# Mutating a nanobody against putative Immunity protein 63

The target is putative Immunity protein 63 from Marinoscillum.

Target sequence: MTIEEVQNEMRRMAQLIGAKSDQLPTVCRLQGGGRPNINISDDGLLSYEAYERGLQVFCYTFTDLEELMYHTFQHVVPAMASAHAMEMDPSGQDFHKHFLIKKIELMSRIKPEWGQRVEDEYNQAPY

Starting nanobody, numbered sequentially along the chain: DVQLQESGGGLVQAGGSLRLSCAASGSIRYYYDMGWWRQAPGKEREFVARISNGGDTKLADSVKGRFTISIDSAENTLALQMNRLKPEDTAVYYCFAVATNFYWGQGTQVTVSS

All structures and binding effects described here are computed predictions, not experimental findings.

Step 1. The first mutation is K58→L in CDR2, where the lysine lies against target loop residues P90 and S91 and hydrogen-bonds to the P90 backbone. The variant is predicted to be a stronger binder than the starting design, so it becomes the template, the best design so far, on which further mutations are made. Leucine only grazes target P90, S91 and G92. With less contact than before, the gain may come from removing a charge poorly suited to this loop.

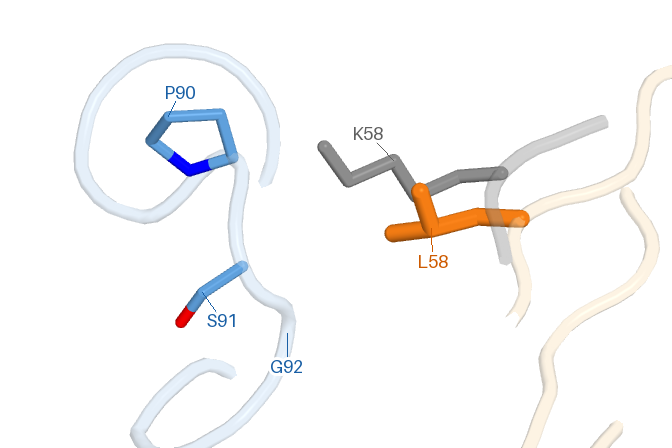
K58→L beside target P90, S91 and G92, with the old side chain gray, the new one orange and target residues blue. These views use one predicted model apiece and draw its polar contacts as dashes; some don't hold up in repeat predictions, and the text doesn't count them.

Step 2. R50→K/F102→L changes a CDR2 arginine resting on target M86 and a CDR3 ring set among target F95, H96, F99 and Y127. The pair destabilizes the modelled complex, and the template stays. Both new residues keep the old partners, and contacts appear elsewhere with target M86, Q74 and Y127, so the contacts do not explain the loss. The smaller side chains may fill their sites less well.

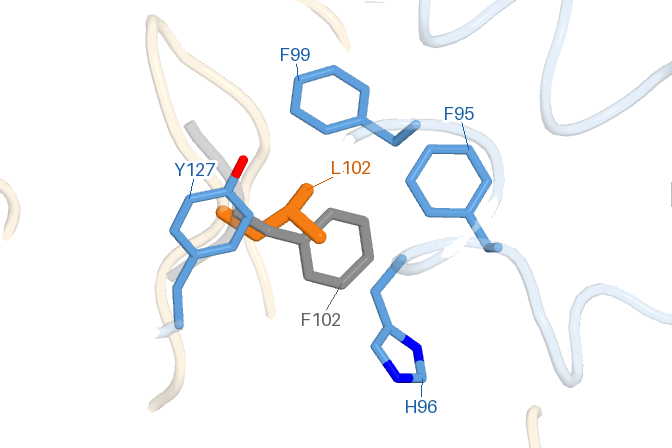
F102→L among target F95, H96, F99 and Y127.

Step 3. L58→Q puts an amide in place of the leucine that skims target P90, S91 and G92. With glutamine in place, the binder roughly matches the template in predicted binding, and leucine is retained. Q58 restores the hydrogen bond to the target's P90 backbone, to no evident benefit. Since a polar and a nonpolar residue do about equally well, the first step probably owes more to losing lysine than to gaining leucine.

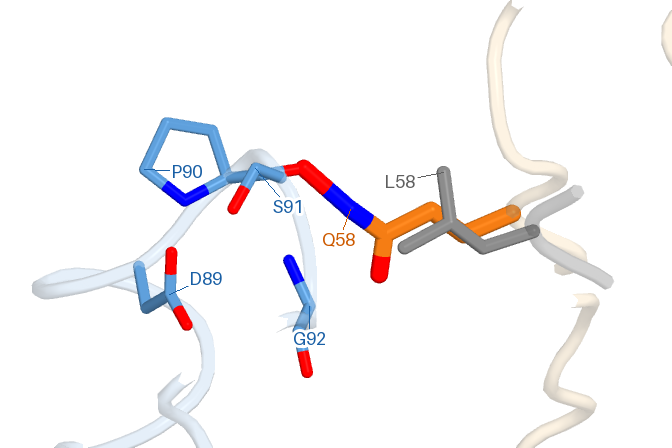
L58→Q beside target D89, P90, S91 and G92.

Step 4. D33→F/F102→L replaces a CDR1 aspartate hydrogen-bonded to target S82, along with the ring that meets target F95, H96, F99 and Y127. Against the template, the variant ranks lower for predicted binding and is dropped. F33 lies against target S82, M86 and F95 but cannot form the hydrogen bond, while L102 no longer reaches F95. Either loss could outweigh the added packing.

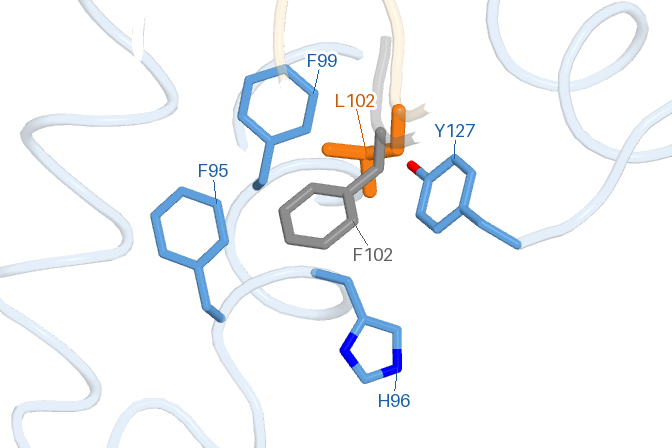
F102→L with target F95, H96, F99 and Y127.

Step 5. Y30→H alters a CDR1 tyrosine that hydrogen-bonds to E52 on a target strand. The mutation weakens predicted binding, so tyrosine stays. Histidine makes only glancing contact with target G34, E52, V57 and F58, and its shorter ring seems unable to hold the bond to E52. A new hydrogen bond and packing between binder N101 and target Y127 apparently do not compensate.

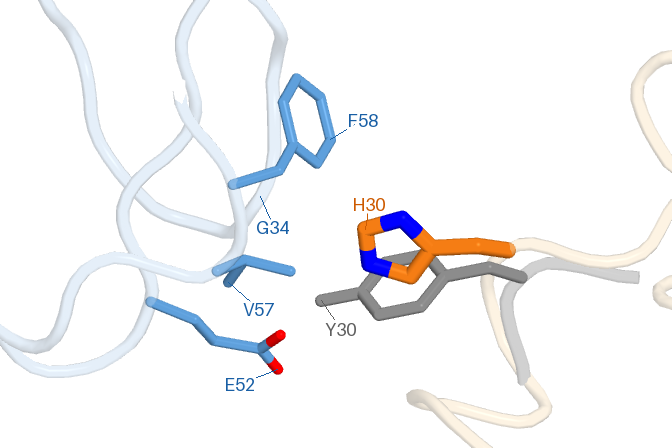
Y30→H near target G34, E52, V57 and F58.

Step 6. Next comes Y32→F/R50→F. Binder Y32 hydrogen-bonds to the backbone of target H75 and covers P78 and A79 on the same helix, while binder R50 rests on target M86. The variant is a weaker predicted binder than the template and is set aside. F32 has no lasting contact, F50 merely brushes target S82, and binder framework residues R45 and F47 lose their backbone hydrogen bonds to target Q93. The tyrosine hydroxyl may hold its ring in place, though either mutation could be responsible.

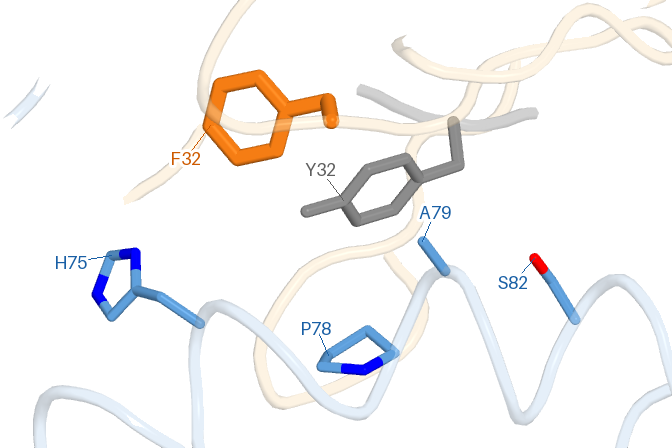
Y32→F beside target H75, P78, A79 and S82.

Step 7. Y32→H/D33→N changes the tyrosine that engages target H75, P78 and A79 and the aspartate bonded to target S82. Together they stabilize the modelled complex, and both enter the template. H32 gives up the H75 bond but lies along target P78, A79 and S82, while N33 keeps the S82 bond and adds packing against target F95. Binder S52 takes over from R50 on target M86. A neutral amide is plausibly easier to bury here than a carboxylate, but the two contributions cannot be separated.

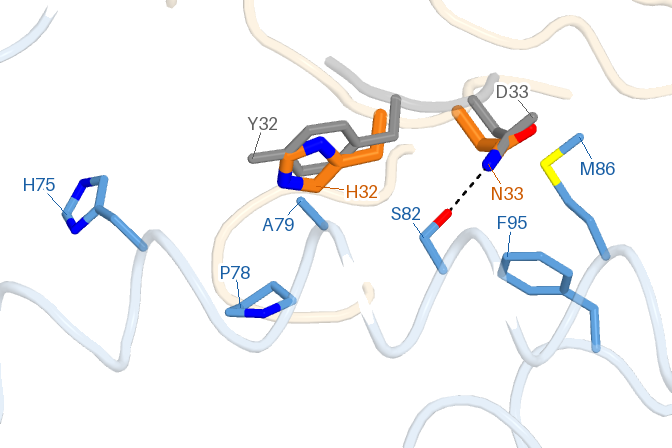
Y32→H/D33→N with target H75, P78, A79, S82, M86 and F95.

Step 8. In R29→Y/T100→Y, the CDR1 arginine being replaced forms a salt bridge with target E52, close to the like charge of target R53. The CDR3 threonine touches target Q74 and bonds through its backbone to target K103. With both tyrosines in place, the binder is predicted to underperform the template, which stands. Y29 hardly reaches E52, whereas Y100 keeps the threonine's contacts and adds target H75. The cost may lie in losing the salt bridge with nothing to replace it, or in the bulk at position 100.

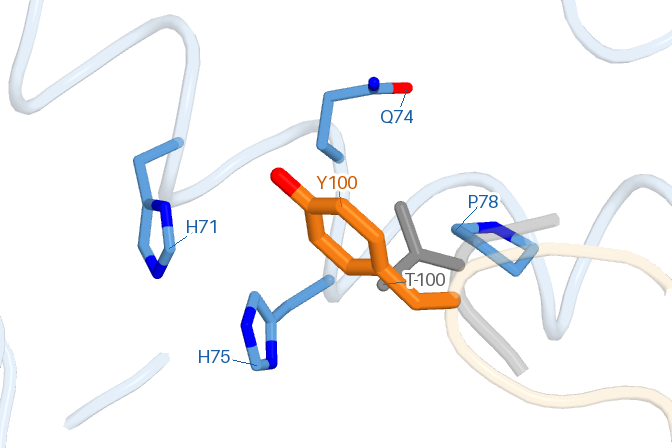
T100→Y beside target H71, Q74, H75 and P78.

Step 9. N33→K/L58→F replaces the asparagine that engages target S82 and F95 and the leucine at the fringe of target loop D89 to G92. Compared with the template, the variant ranks far lower for predicted binding and is discarded. It cannot be placed on the target reliably, so there are no new contacts to interpret. A long, charged lysine could be hard to accommodate beside F95, but that is conjecture.

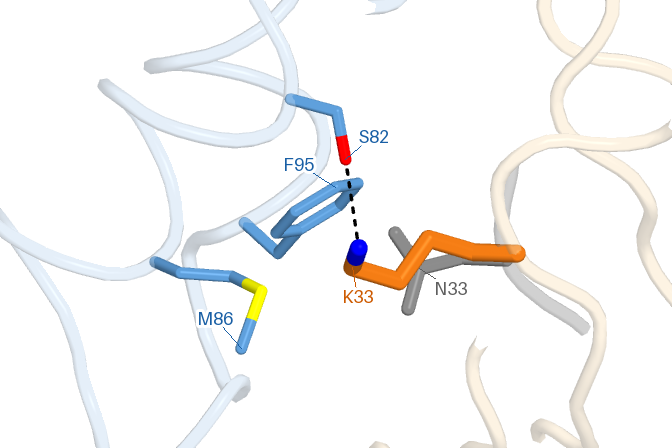
N33→K with target S82, M86 and F95.

Step 10. Y30→P/A99→T changes the tyrosine that touches target G34 and bonds to E52, plus a CDR3 alanine just within reach of target P78 and F99. The pair greatly weakens predicted binding and is not kept. The nanobody docks differently, with its P30 on target F58 and its T99 grazing target Q74 and P78. Proline restricts the backbone and cannot donate a hydrogen bond, so it may reshape CDR1, although the branched threonine could also disturb CDR3.

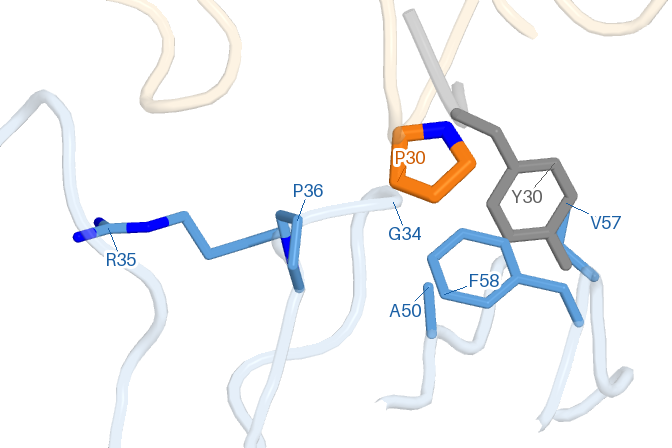
Y30→P near target G34, V57 and F58, with the old binder laid onto the new pose.

Step 11. R50→F/L58→N replaces the arginine, now against target F95, and the leucine that skirts target D89 to G92. This variant is predicted to be a far weaker binder, and the template is unchanged. F50 meets target M86, which N58 just brushes, and the nanobody shifts. Binder H32 leaves target S82, and the framework's backbone bonds to target Q93 disappear. Those bonds also vanish in step 6, which suggests, without isolating it, that the shared R50→F unseats the framework.

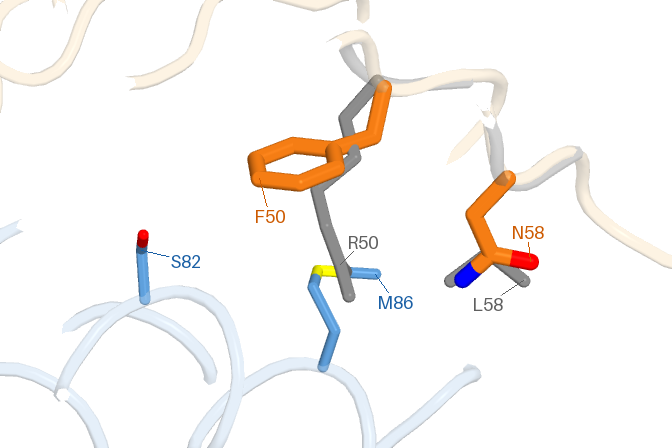
R50→F/L58→N near target S82 and M86, with the old binder laid onto the new pose.

Step 12. R50→K, alone this time, swaps the arginine on target F95 for another positive side chain. It destabilizes the predicted complex, so arginine remains. Lysine touches target M86 and F95, and binder L58 settles on target P90, but binder H32 loses target S82 and binder S52 loses M86. Charge alone is apparently insufficient, and arginine's longer reach and flat guanidinium group may help its neighbours sit well.

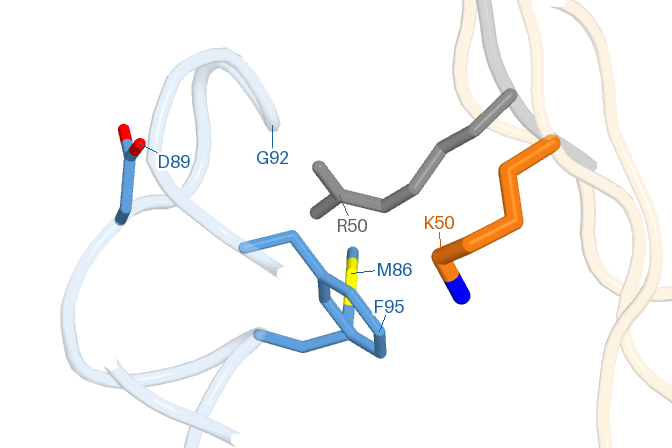
R50→K among target M86, D89, G92 and F95.

Step 13. Y30→Q/A99→F exchanges the tyrosine on target G34 and E52 for an amide, and enlarges the alanine that scarcely reaches target P78 and F99. With these in place, the binder far outperforms the template in predicted binding and replaces it. Q30 hydrogen-bonds to target E52 and the G34 backbone and lies against V57, while the binder's new F99 packs against target H75. Binder S27 gains a bond to E52, as binder R29 loses its salt bridge and binder R50 leaves target F95. Both the polar network and the ring filling unused space could contribute.

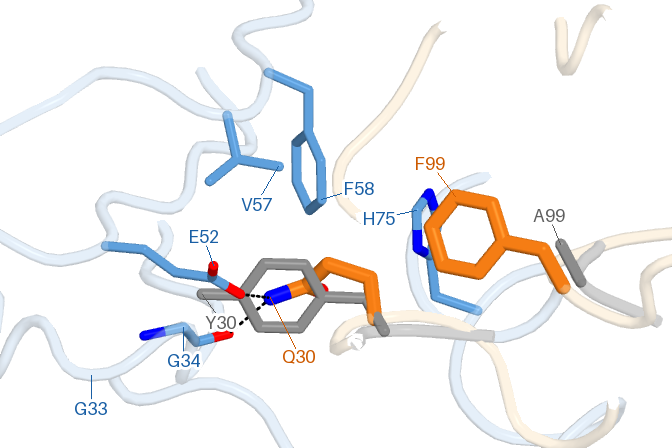
Y30→Q/A99→F with target G34, E52, V57, F58 and H75.

Step 14. T100→R/N101→D alters two residues that hydrogen-bond to target K103, the threonine doing so through its backbone while touching target Q74 and H75. The pair sharply weakens computed binding and is rejected. R100 keeps the threonine's contacts and D101 forms a salt bridge with K103. However, binder Q30 loses target E52 and V57, and binder F102 loses target Y127, even as binder R50 gains packing. The new charges may cost more to desolvate than the bridge repays.

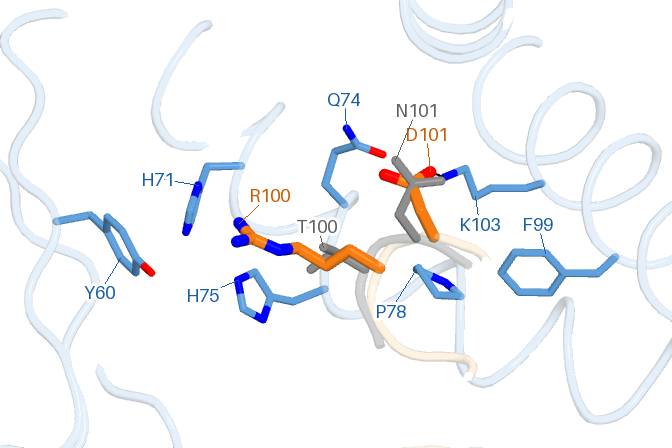
T100→R/N101→D near target Q74, H75, F99 and K103.

Step 15. N101→Q/F102→Q lengthens the asparagine bonded to target K103 and replaces the ring among target F95, H96, F99 and Y127. Predicted binding falls steeply, and the template holds. Q101 loses the K103 bond. Q102 still touches target H96 and F99 and bonds to the H96 backbone, but lets go of F95 and Y127, while binder Q30 loses its bonds to target G34 and E52. An amide is probably a poor substitute for a ring in this aromatic cluster, though position 101 may share the blame.

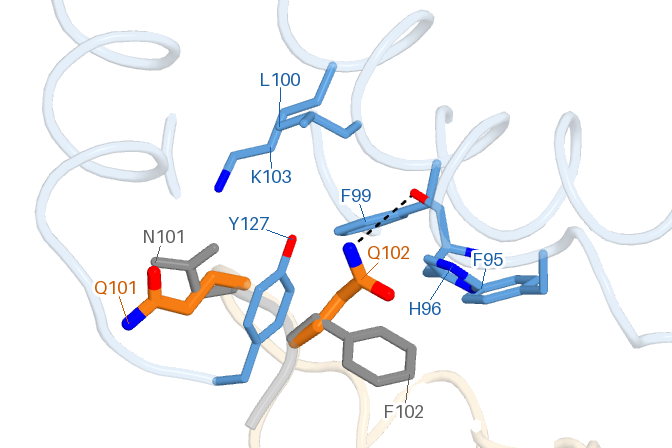
N101→Q/F102→Q among target F95, H96, F99, K103 and Y127.

Step 16. H32→T puts a small hydroxyl-bearing residue where histidine spans target P78, A79 and S82. The variant is expected to be a weaker binder than the template, and histidine stays. Threonine keeps A79 and hydrogen-bonds to S82 but misses P78. Among several changes elsewhere, binder N33 loses its own bond to S82. The new bond thus seems only to displace an existing one, while less of the helix is covered.

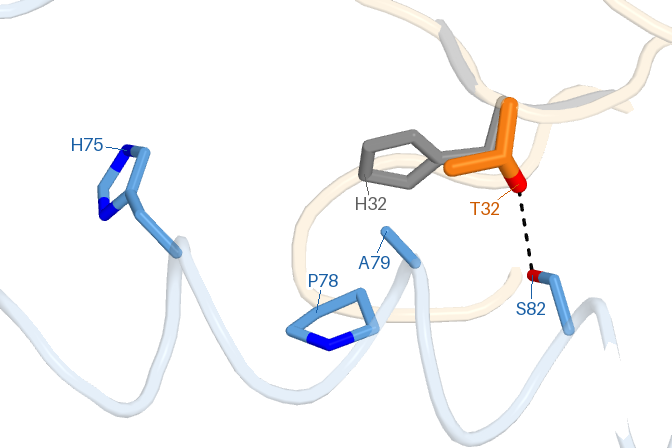
H32→T beside target H75, P78, A79 and S82.

Step 17. Q30→F/T100→E replaces the glutamine engaging target G34, E52 and V57 and the threonine contacting target Q74, H75 and K103. The combination destabilizes the modelled complex and is not carried forward. F30 rests on G34 and V57 without hydrogen bonds, and binder S27 loses E52, although binder R29 regains its salt bridge. E100 retains H75 and the backbone bond to K103 but loses Q74. The dismantled polar network is a plausible cause, as is the added charge.

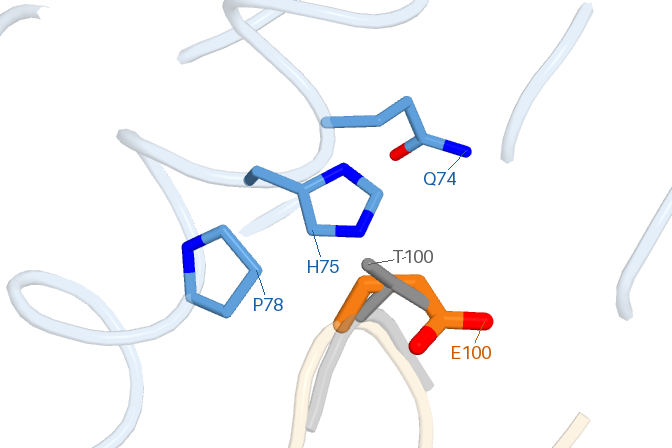
T100→E beside target Q74, H75 and P78.

Step 18. F102→L, now by itself, changes the ring that contacts target F95, H96, F99 and Y127. With leucine in place, the binder underperforms the template in predicted binding, so phenylalanine is kept. Leucine reaches only target H96 and F99. Binder Q30 and N101 also lose their bonds to target E52 and K103, respectively, though binder R29 and R50 regain contacts. The cluster appears to need a broad ring as well as hydrophobicity, consistent with steps 2, 4 and 15.

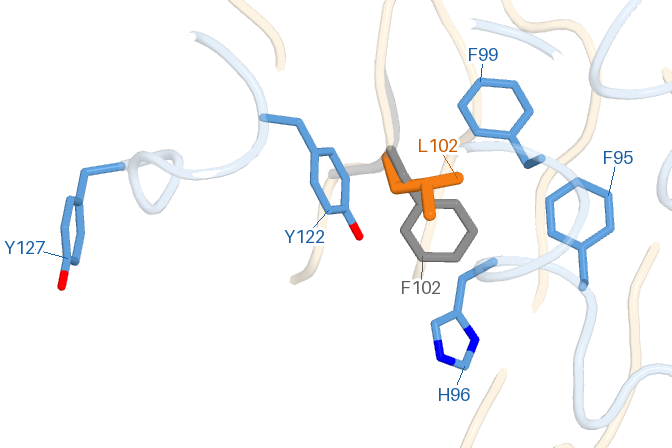
F102→L among target F95, H96, F99, Y122 and Y127.

The best design is the template from step 13, carrying Y30→Q/Y32→H/D33→N/K58→L/A99→F. It is predicted to bind far better than the starting nanobody, and its interface is modelled with confidence.

Final sequence: DVQLQESGGGLVQAGGSLRLSCAASGSIRQYHNMGWWRQAPGKEREFVARISNGGDTLLADSVKGRFTISIDSAENTLALQMNRLKPEDTAVYYCFAVFTNFYWGQGTQVTVSS

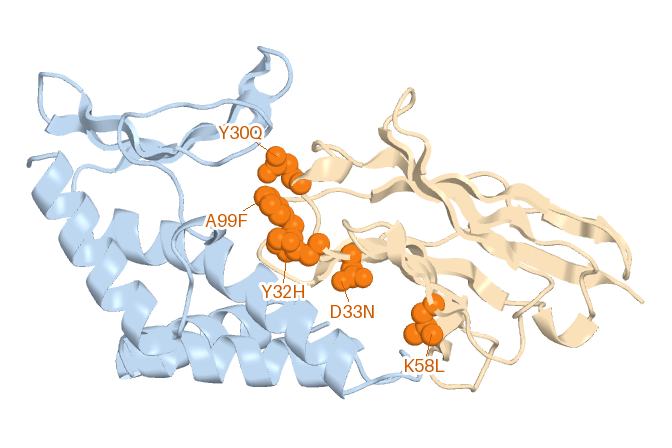
The final complex, with the target pale blue, the binder pale orange and the side chains that differ from the start as orange spheres.

Against this target, the predictions favor aromatic packing from CDR3 and neutral hydrogen-bonding residues in CDR1. Binder position 102 does best as phenylalanine, filling the target's F95, H96, F99 and Y127 cluster alongside binder V98. A second phenylalanine at binder position 99 covers target H75, and glutamine at 30 links target G34 and E52. Histidine at 32 spans the target helix from P78 to S82, with asparagine at 33 bonding to S82. The gains at 30 and 99, and at 32 and 33, are seen only as pairs.

The predictions also favor keeping the binder's small, neutral T100 and N101 against target K103, arginine at 50, and leucine or glutamine rather than lysine at 58. The framework contributes too, with binder W37, R45 and F47 gathered around target Q93. Single changes to avoid are leucine at 102, lysine at 50, histidine at 30 and threonine at 32. Proline at 30, phenylalanine at 50, bulky residues at 33 and charges at 100 or 101 also look unfavorable, though they appear only in double mutations. A new hydrogen bond or salt bridge does not by itself mean better predicted binding, particularly when established contacts are lost along with it.